Scientist: The target is an Hpt domain-containing protein from Lachnospiraceae, and the binder is a nanobody.

Target: MGVFIDKLEAYGADTEVGLARFAGDEGLYERCFYMLIDDENFATLQEAVAAKKYDEAFSAAHALKGVVGNLELAPLYQAVSVAVESLRASKLDNIEAEVAKVAEEYEKIKAL

Starting nanobody: EVQLVESGGGLVQAGGSLRLSCVASGITPDKYILAWYRQPPGNERDWVATILGSLIEYADSVKGRFTVSRDNAKNTLYLQMNSLEPEDTATYYCWDNDGQIWGQGTLVTVSS

Here is the predicted structure of the unmutated complex.
């Protein structure tokens, strides 16, 4: 187990499942984690919600959920999933707070 | 059941080009993380490139010569290989991280 795996475990990731999802290739798992850090979907989600473009917000949130789910980053996955379900259902009363929770979790993974 | 089928391999002279395709057959969910690997004769499978959402990263040995793209309507991942060298001789595989599946491979042979 490398330093990368230890950091993800400290965050709350299920790294045994995550590593298995990447065919046991820790290098690919780590590479995709850092690619997620640079992924534009979170910024797109924030911009779309601010502009009240909720179809675009859903597309960005859904794509982000897919990537985060592959990486087994459970706290971020849960936060994104809440936003996705609210957007899917057009239940927008709390959408800004839900996106703020995604931002909080995203900042945590960037600091690893 | 989902399967990946690579195609486009063949014999090409050094300096030449090939485009590989990786087609998902059957009913497939959204694809968020896909990769190309290659296995030179008698050697281990090496990472070539990864697409994660809209982001693409390449192994140093292929940067500037290989380009990954995708056509979501056709469920197809492409690898454009230019300026081929004999060292690029390998069986090329695609990996679908979302589906947890390898393709069967397509052989590329680059002659001097």
């Amino acid at each position: 187990m490398g330093v990368f795996i230890d950091k993800l475990e400290a965050y709350g990731a299920d790294t045994e499942v995550g590593l298995a999802r990447f065919a046991g290739d820790e290098g690919l798992y780590e590479r995709c984690f850092y690619m997620l850090i640079d992924d534009e979907n979170f910024a797109t989600l924030q911009e779309a919600v601010a502009a009240k473009k909720y179809d675009e917000a859903f597309s960005a949130a859904h794509a982000l959920k897919g990537v985060v789910g592959n990486l087994e980053l459970a706290p971020l996955y849960q936060a994104v999933s809440v936003a996705v379900e609210s957007l899917r259902a057009s239940k927008l009363d709390n959408i800004e707070a839900e996106v703020a929770k995604v931002a909080e979790e995203y900042e945590k993974i960037k600091a690893l | 059941e989902v399967q990946l089928v690579e195609s486009g391999g063949g014999l090409v002279q050094a300096g030449g080009s090939l485009r590989l395709s990786c087609v998902a057959s059957g009913i497939t969910p959204d694809k968020y993380i896909l990769a190309w690997y290659r296995q030179p004769p008698g050697n281990e499978r090496d990472w070539v490139a990864t697409i994660l959402g809209s982001l693409i990263e390449y192994a140093d040995s292929v940067k500037g010569r290989f380009t990954v793209s995708r056509d979501n309507a056709k469920n197809t991942l492409y690898l454009q290989m230019n300026s081929l060298e004999p060292e690029d001789t390998a069986t090329y595989y695609c990996w679908d991280n979302d589906g947890q599946i390898w393709g069967q491979g397509t052989l590329v042979t680059v002659s001097s």

Where is the site?

Colleague: On a mostly helical surface, where target F22, L28, M35 and V67 offer hydrophobic contacts and target R21, R31 and N70 offer polar ones. Numbering is sequential along each chain, not an antibody scheme. Every structure and binding effect here is computed, not measured.

Scientist: The first round makes binder swaps E57D, D98E and Q100E. E57 in CDR2 rests on target M35, while CDR3's D98 and Q100 hydrogen-bond to target N70 and R21. Is tighter binding predicted?

Colleague: No, weaker. D57 adds target R31, but both CDR3 hydrogen bonds vanish, possibly outweighing that.

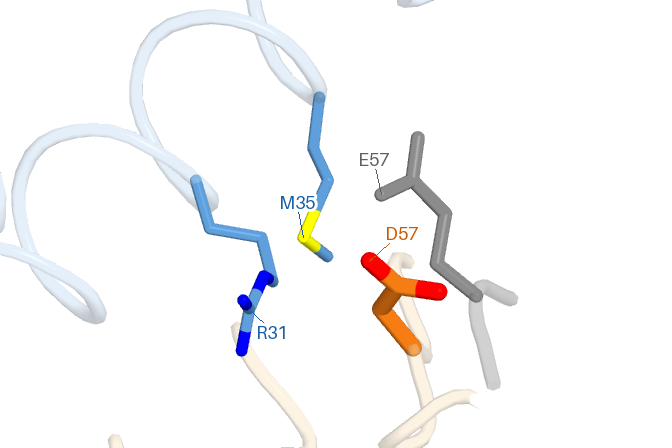
E57D beside target R31 and M35, with old side chains gray, new ones orange and target residues blue. Only one of the repeated predictions is pictured each time, with dashes for its possible hydrogen bonds; the description keeps to bonds found in a majority of the models.

Scientist: Back on the starting design, take Y32W, T50I and N97D. CDR1's Y32 hydrogen-bonds to target H62, CDR2's T50 touches target L28 and M35, and CDR3's N97 hydrogen-bonds to target N70. Is predicted binding diminished?

Colleague: Yes. D97 forms a salt bridge with target R21, but the pose shifts and both hydrogen bonds go. Bulkier W32 may fit poorly.

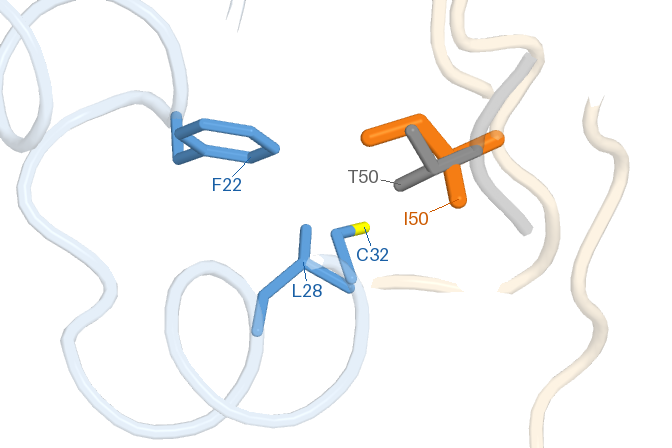
T50I with target F22, L28 and C32, the old binder overlaid on the new pose.

Scientist: What's the predicted outcome of Y32P, G53L and D98E? Y32 also covers target A63 and G66, CDR2's G53 has no steady partner, and D98 bonds to target N70.

Colleague: An improvement, making this the running best. P32 lies against target G66 and V67, L53 covers target A63 and V67, and E98 bonds to target N70 through side chain and backbone. The added hydrophobic packing plausibly helps.

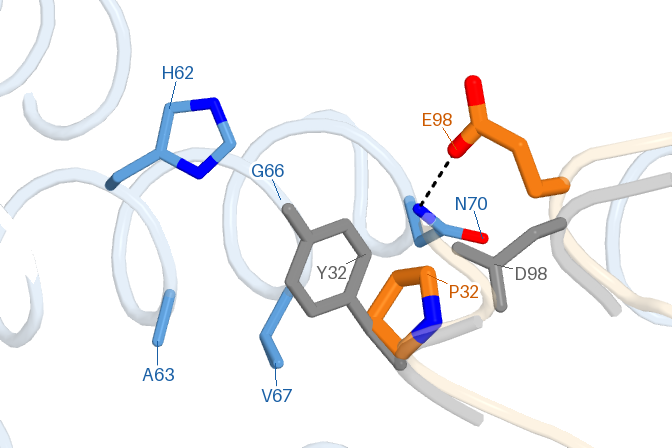
Y32P and D98E with target H62, A63, G66, V67 and N70.

Scientist: CDR2's L55 touches target M35, D38 and D39. Is L55Q predicted to bind more tightly than the running best?

Colleague: Yes, and it carries forward. Q55 hydrogen-bonds to the backbone of target M35. An amide probably suits this acidic edge better than leucine.

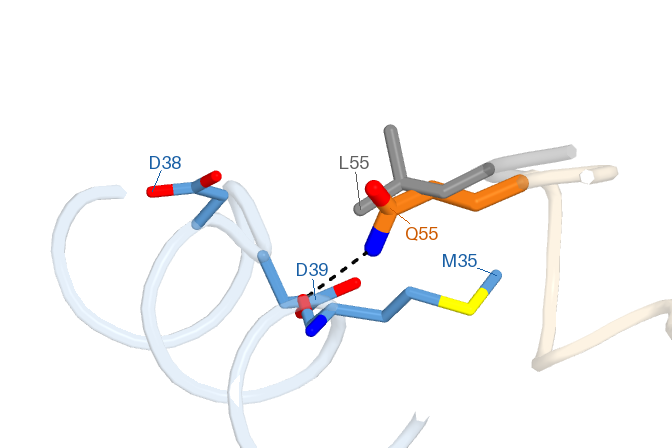
L55Q with target M35, D38 and D39.

Scientist: CDR1's I33 sits against target F22 and N70. Does I33T diminish predicted binding?

Colleague: It does. Threonine only grazes target F22 and C32, and seems too small and polar for this spot.

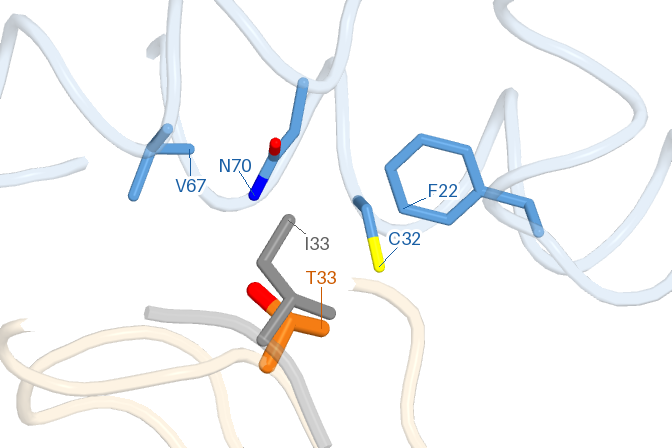
I33T with target F22, C32, V67 and N70.

Scientist: What is predicted for L52I, N97I and Q100S? CDR2's L52 contacts target C32, M35 and V67. N97 now bonds to the backbone of target R21, a residue Q100 also touches.

Colleague: A large reduction. I52 keeps its partners, but I97 loses the hydrogen bond and S100 hardly reaches the target, so I suspect CDR3.

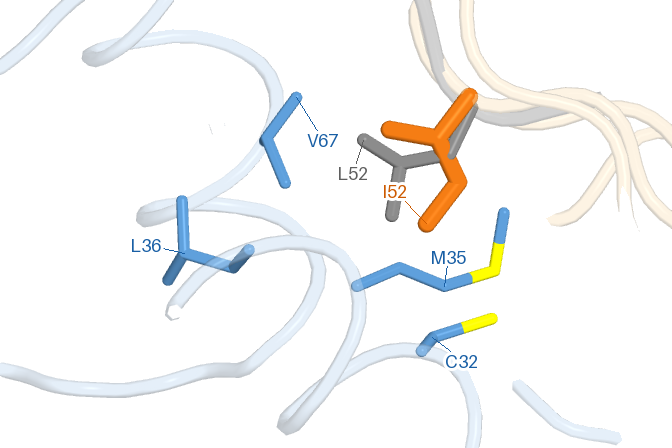
L52I with target C32, M35, L36 and V67.

Scientist: Next come D30T, I56T and E98V. CDR1's D30 and CDR2's I56 skim target H62 and M35, while E98 bonds to target R21 and N70. Is tighter binding expected?

Colleague: No, weaker. T30 and T56 contact little or nothing, and V98 loses those hydrogen bonds, the likeliest cost.

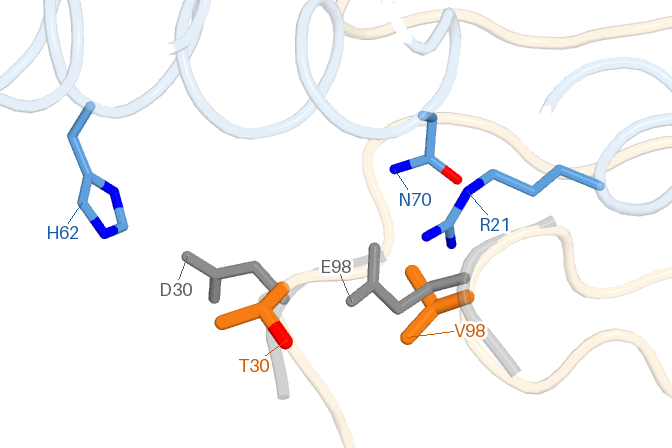
E98V and D30T with target R21, H62 and N70.

Scientist: Besides its bond to target R21, N97 touches target F22. Is modelled binding diminished by N97E alone?

Colleague: Yes, greatly. E97 bonds to target N70 instead, and binder W95 also loses its bond to target R21. Unlike asparagine, glutamate cannot donate a side-chain hydrogen bond to a backbone carbonyl, which may matter here.

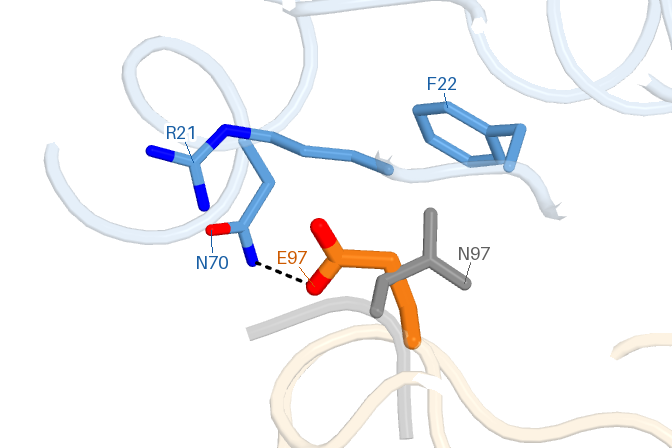
N97E with target R21, F22 and N70.

Scientist: What's the computed outcome of I56L, E57D, N97F and E98K? I56 skims target M35, E57 now pairs with target R31, and N97 and E98 both bond to target R21.

Colleague: A reduction. The CDR2 contacts change little. F97 reaches target F22 and L28, but it and K98 lose their hydrogen bonds, which packing apparently cannot replace.

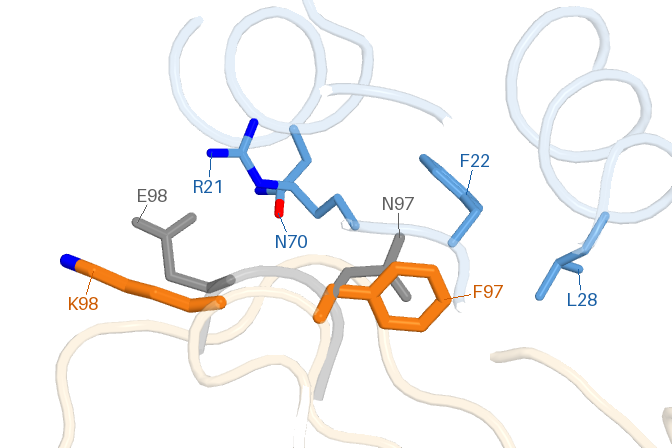
N97F and E98K with target R21, F22, L28 and N70.

Scientist: Consider S54K, I56T and E57D, all in CDR2. S54 has no steady partner, I56 skims target M35, and E57 contacts target R31 and M35. Is binding predicted to tighten?

Colleague: Yes, and all three stay. D57 retains the salt bridge to target R31, and K54 brushes target E40. Charge complementarity may help, but the contacts barely explain the gain.

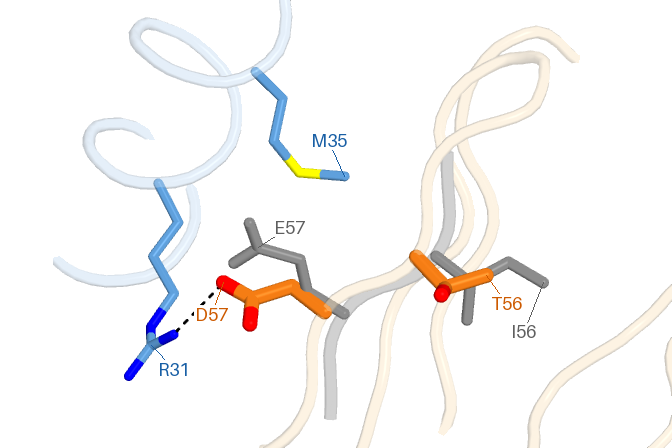
E57D and I56T with target R31 and M35.

Scientist: Now T50P, L52S, L53K and Q55D. The outgoing residues together cover target L28, C32, M35, A63 and V67. Is predicted binding diminished?

Colleague: Yes, severely, and no reliable pose emerges. Stripping both leucines probably dismantles the hydrophobic contact, though proline could also distort the strand.

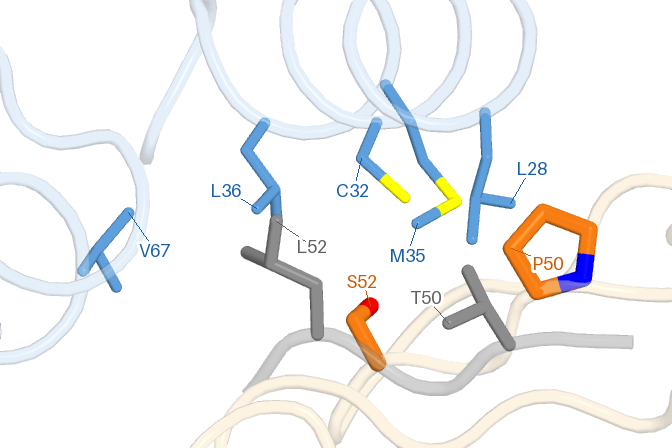
T50P and L52S with target L28, C32, M35, L36 and V67.

Scientist: D30 only grazes target H62. What's the predicted outcome of D30L?

Colleague: A reduction. L30 finds no steady partner, and binder W95 loses its bond to target R21. The local contacts don't explain why.

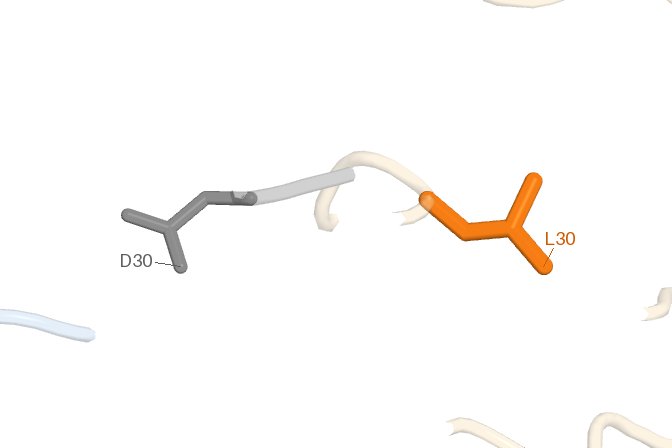
D30L with the old binder overlaid on the new pose and no target residue close enough to draw.

Scientist: In CDR1, take D30S, P32D and A35L. P32 rests on target G66 and V67, while D30 and A35 graze target H62 and L28. Is tighter binding predicted?

Colleague: No, weaker. L35 presses on target L28, but framework Y37 loses its bond to target D25. Also, D32 puts charge against a nonpolar patch, a possible penalty.

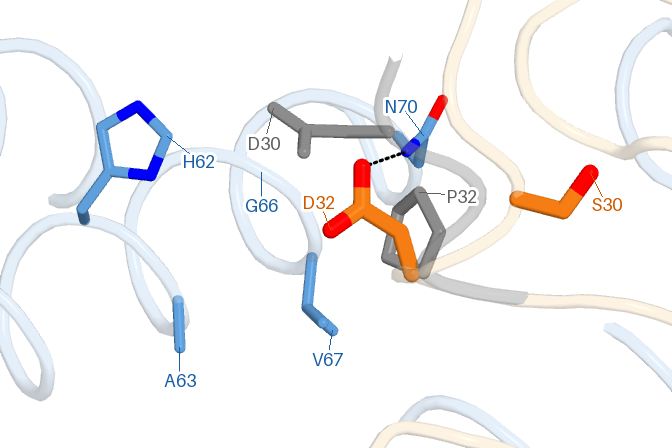
P32D and D30S with target H62, A63, G66, V67 and N70.

Scientist: Next are P29S and L34M in CDR1, with G99N and Q100E in CDR3. Only Q100 has a steady partner, target R21. Is computed binding diminished?

Colleague: No, it is enhanced, and all four carry forward. E100 forms a salt bridge with target R21, while the others still lack steady contact. That pairing may help, though Q100E didn't form it in the first round's combination.

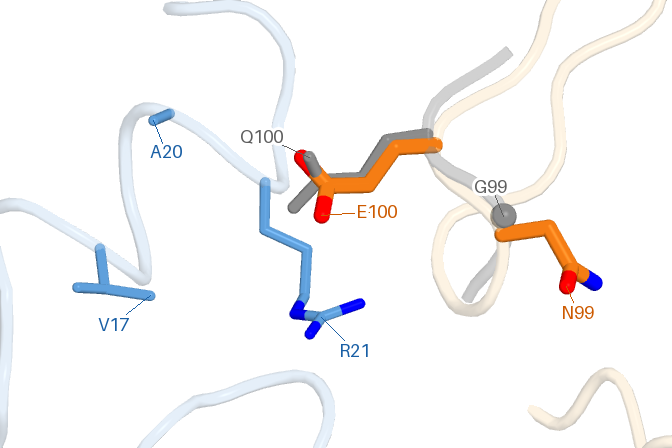
Q100E and G99N with target V17, A20 and R21.

Scientist: What do predictions give for A35G, Y58R and E100N? A35 and CDR2's Y58 graze target L28 and R31, and E100 pairs with target R21.

Colleague: A reduction. N100 bonds to the backbone of target A20 but gives up the salt bridge. That could hurt, as could placing R58 near positively charged target R31.

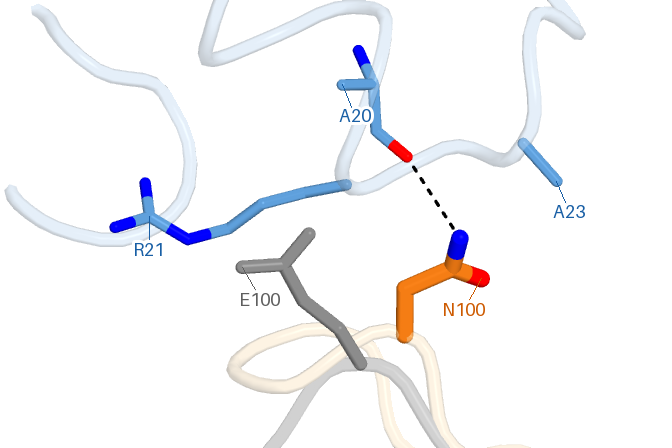
E100N with target A20, R21 and A23.

Scientist: Take D30E, P32A, I33V and N97D. D30 skims target H62, P32 and I33 touch target N70, and N97 bonds to target R21 and N70. Is binding expected to be tighter?

Colleague: No, far weaker. A32 and V33 no longer reach target N70, and D97 loses target R21 and F22. Thinner packing and fewer hydrogen bonds may both contribute.

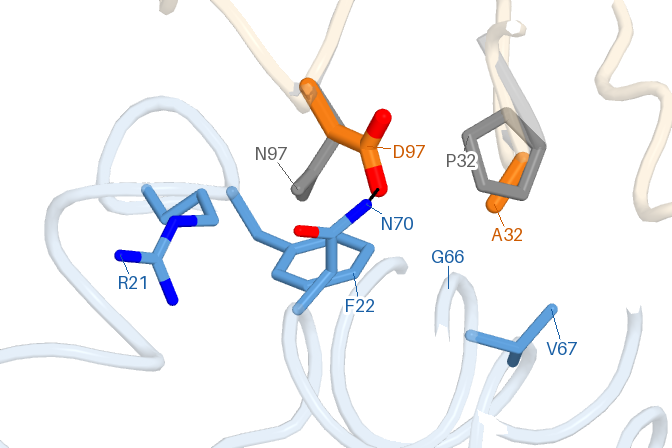
N97D and P32A with target R21, F22, G66, V67 and N70.

Scientist: Now D57W, E98N and E100I. D57 and E100 pair with target R31 and R21, and E98 bonds to target R21 and N70. Is predicted binding diminished?

Colleague: Yes, sharply. N98 keeps its hydrogen bonds, but W57 and I100 merely lie against the arginines. Losing both salt bridges is the likely reason.

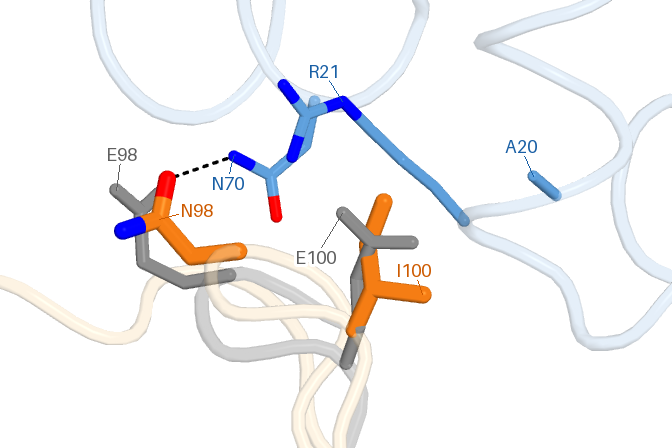
E98N and E100I with target A20, R21 and N70.

Scientist: Which design is best overall?

Colleague: The one completed by P29S, L34M, G99N and Q100E, with a confident model and far better predicted binding than the start.

Final nanobody: EVQLVESGGGLVQAGGSLRLSCVASGITSDKPIMAWYRQPPGNERDWVATILLKQTDYADSVKGRFTVSRDNAKNTLYLQMNSLEPEDTATYYCWDNENEIWGQGTLVTVSS

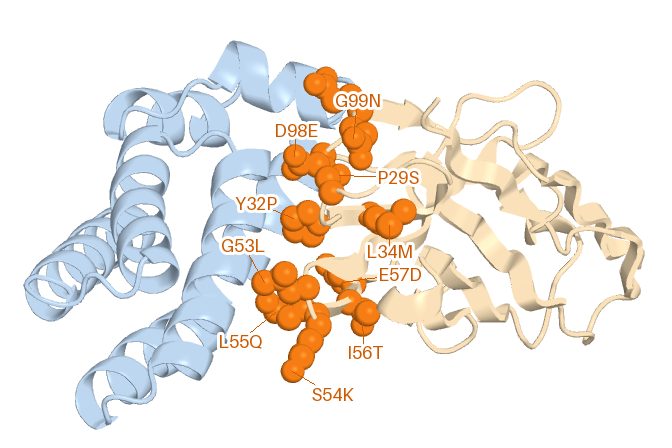
The final complex, target pale blue and binder pale orange, with side chains that differ from the start as orange spheres.

Scientist: So what does this target want?

Colleague: The predictions favor a hydrophobic center, with binder P32, I33, L52 and L53 covering target C32, M35, A63, G66 and V67. Binder Y37, W47 and W95, never varied, add aromatic packing on target L28. Around that center, they favor acids at binder 57 and 100 facing target R31 and R21, glutamine at 55 for the backbone of target M35, and N97 and E98 hydrogen-bonding to target R21 and N70.

They disfavor shrinking or charging the hydrophobic residues, removing the salt bridges, and replacing binder D30 or especially N97. Only the swaps at 30, 33, 55 and 97 were tested singly, so the other preferences are inferred from combinations.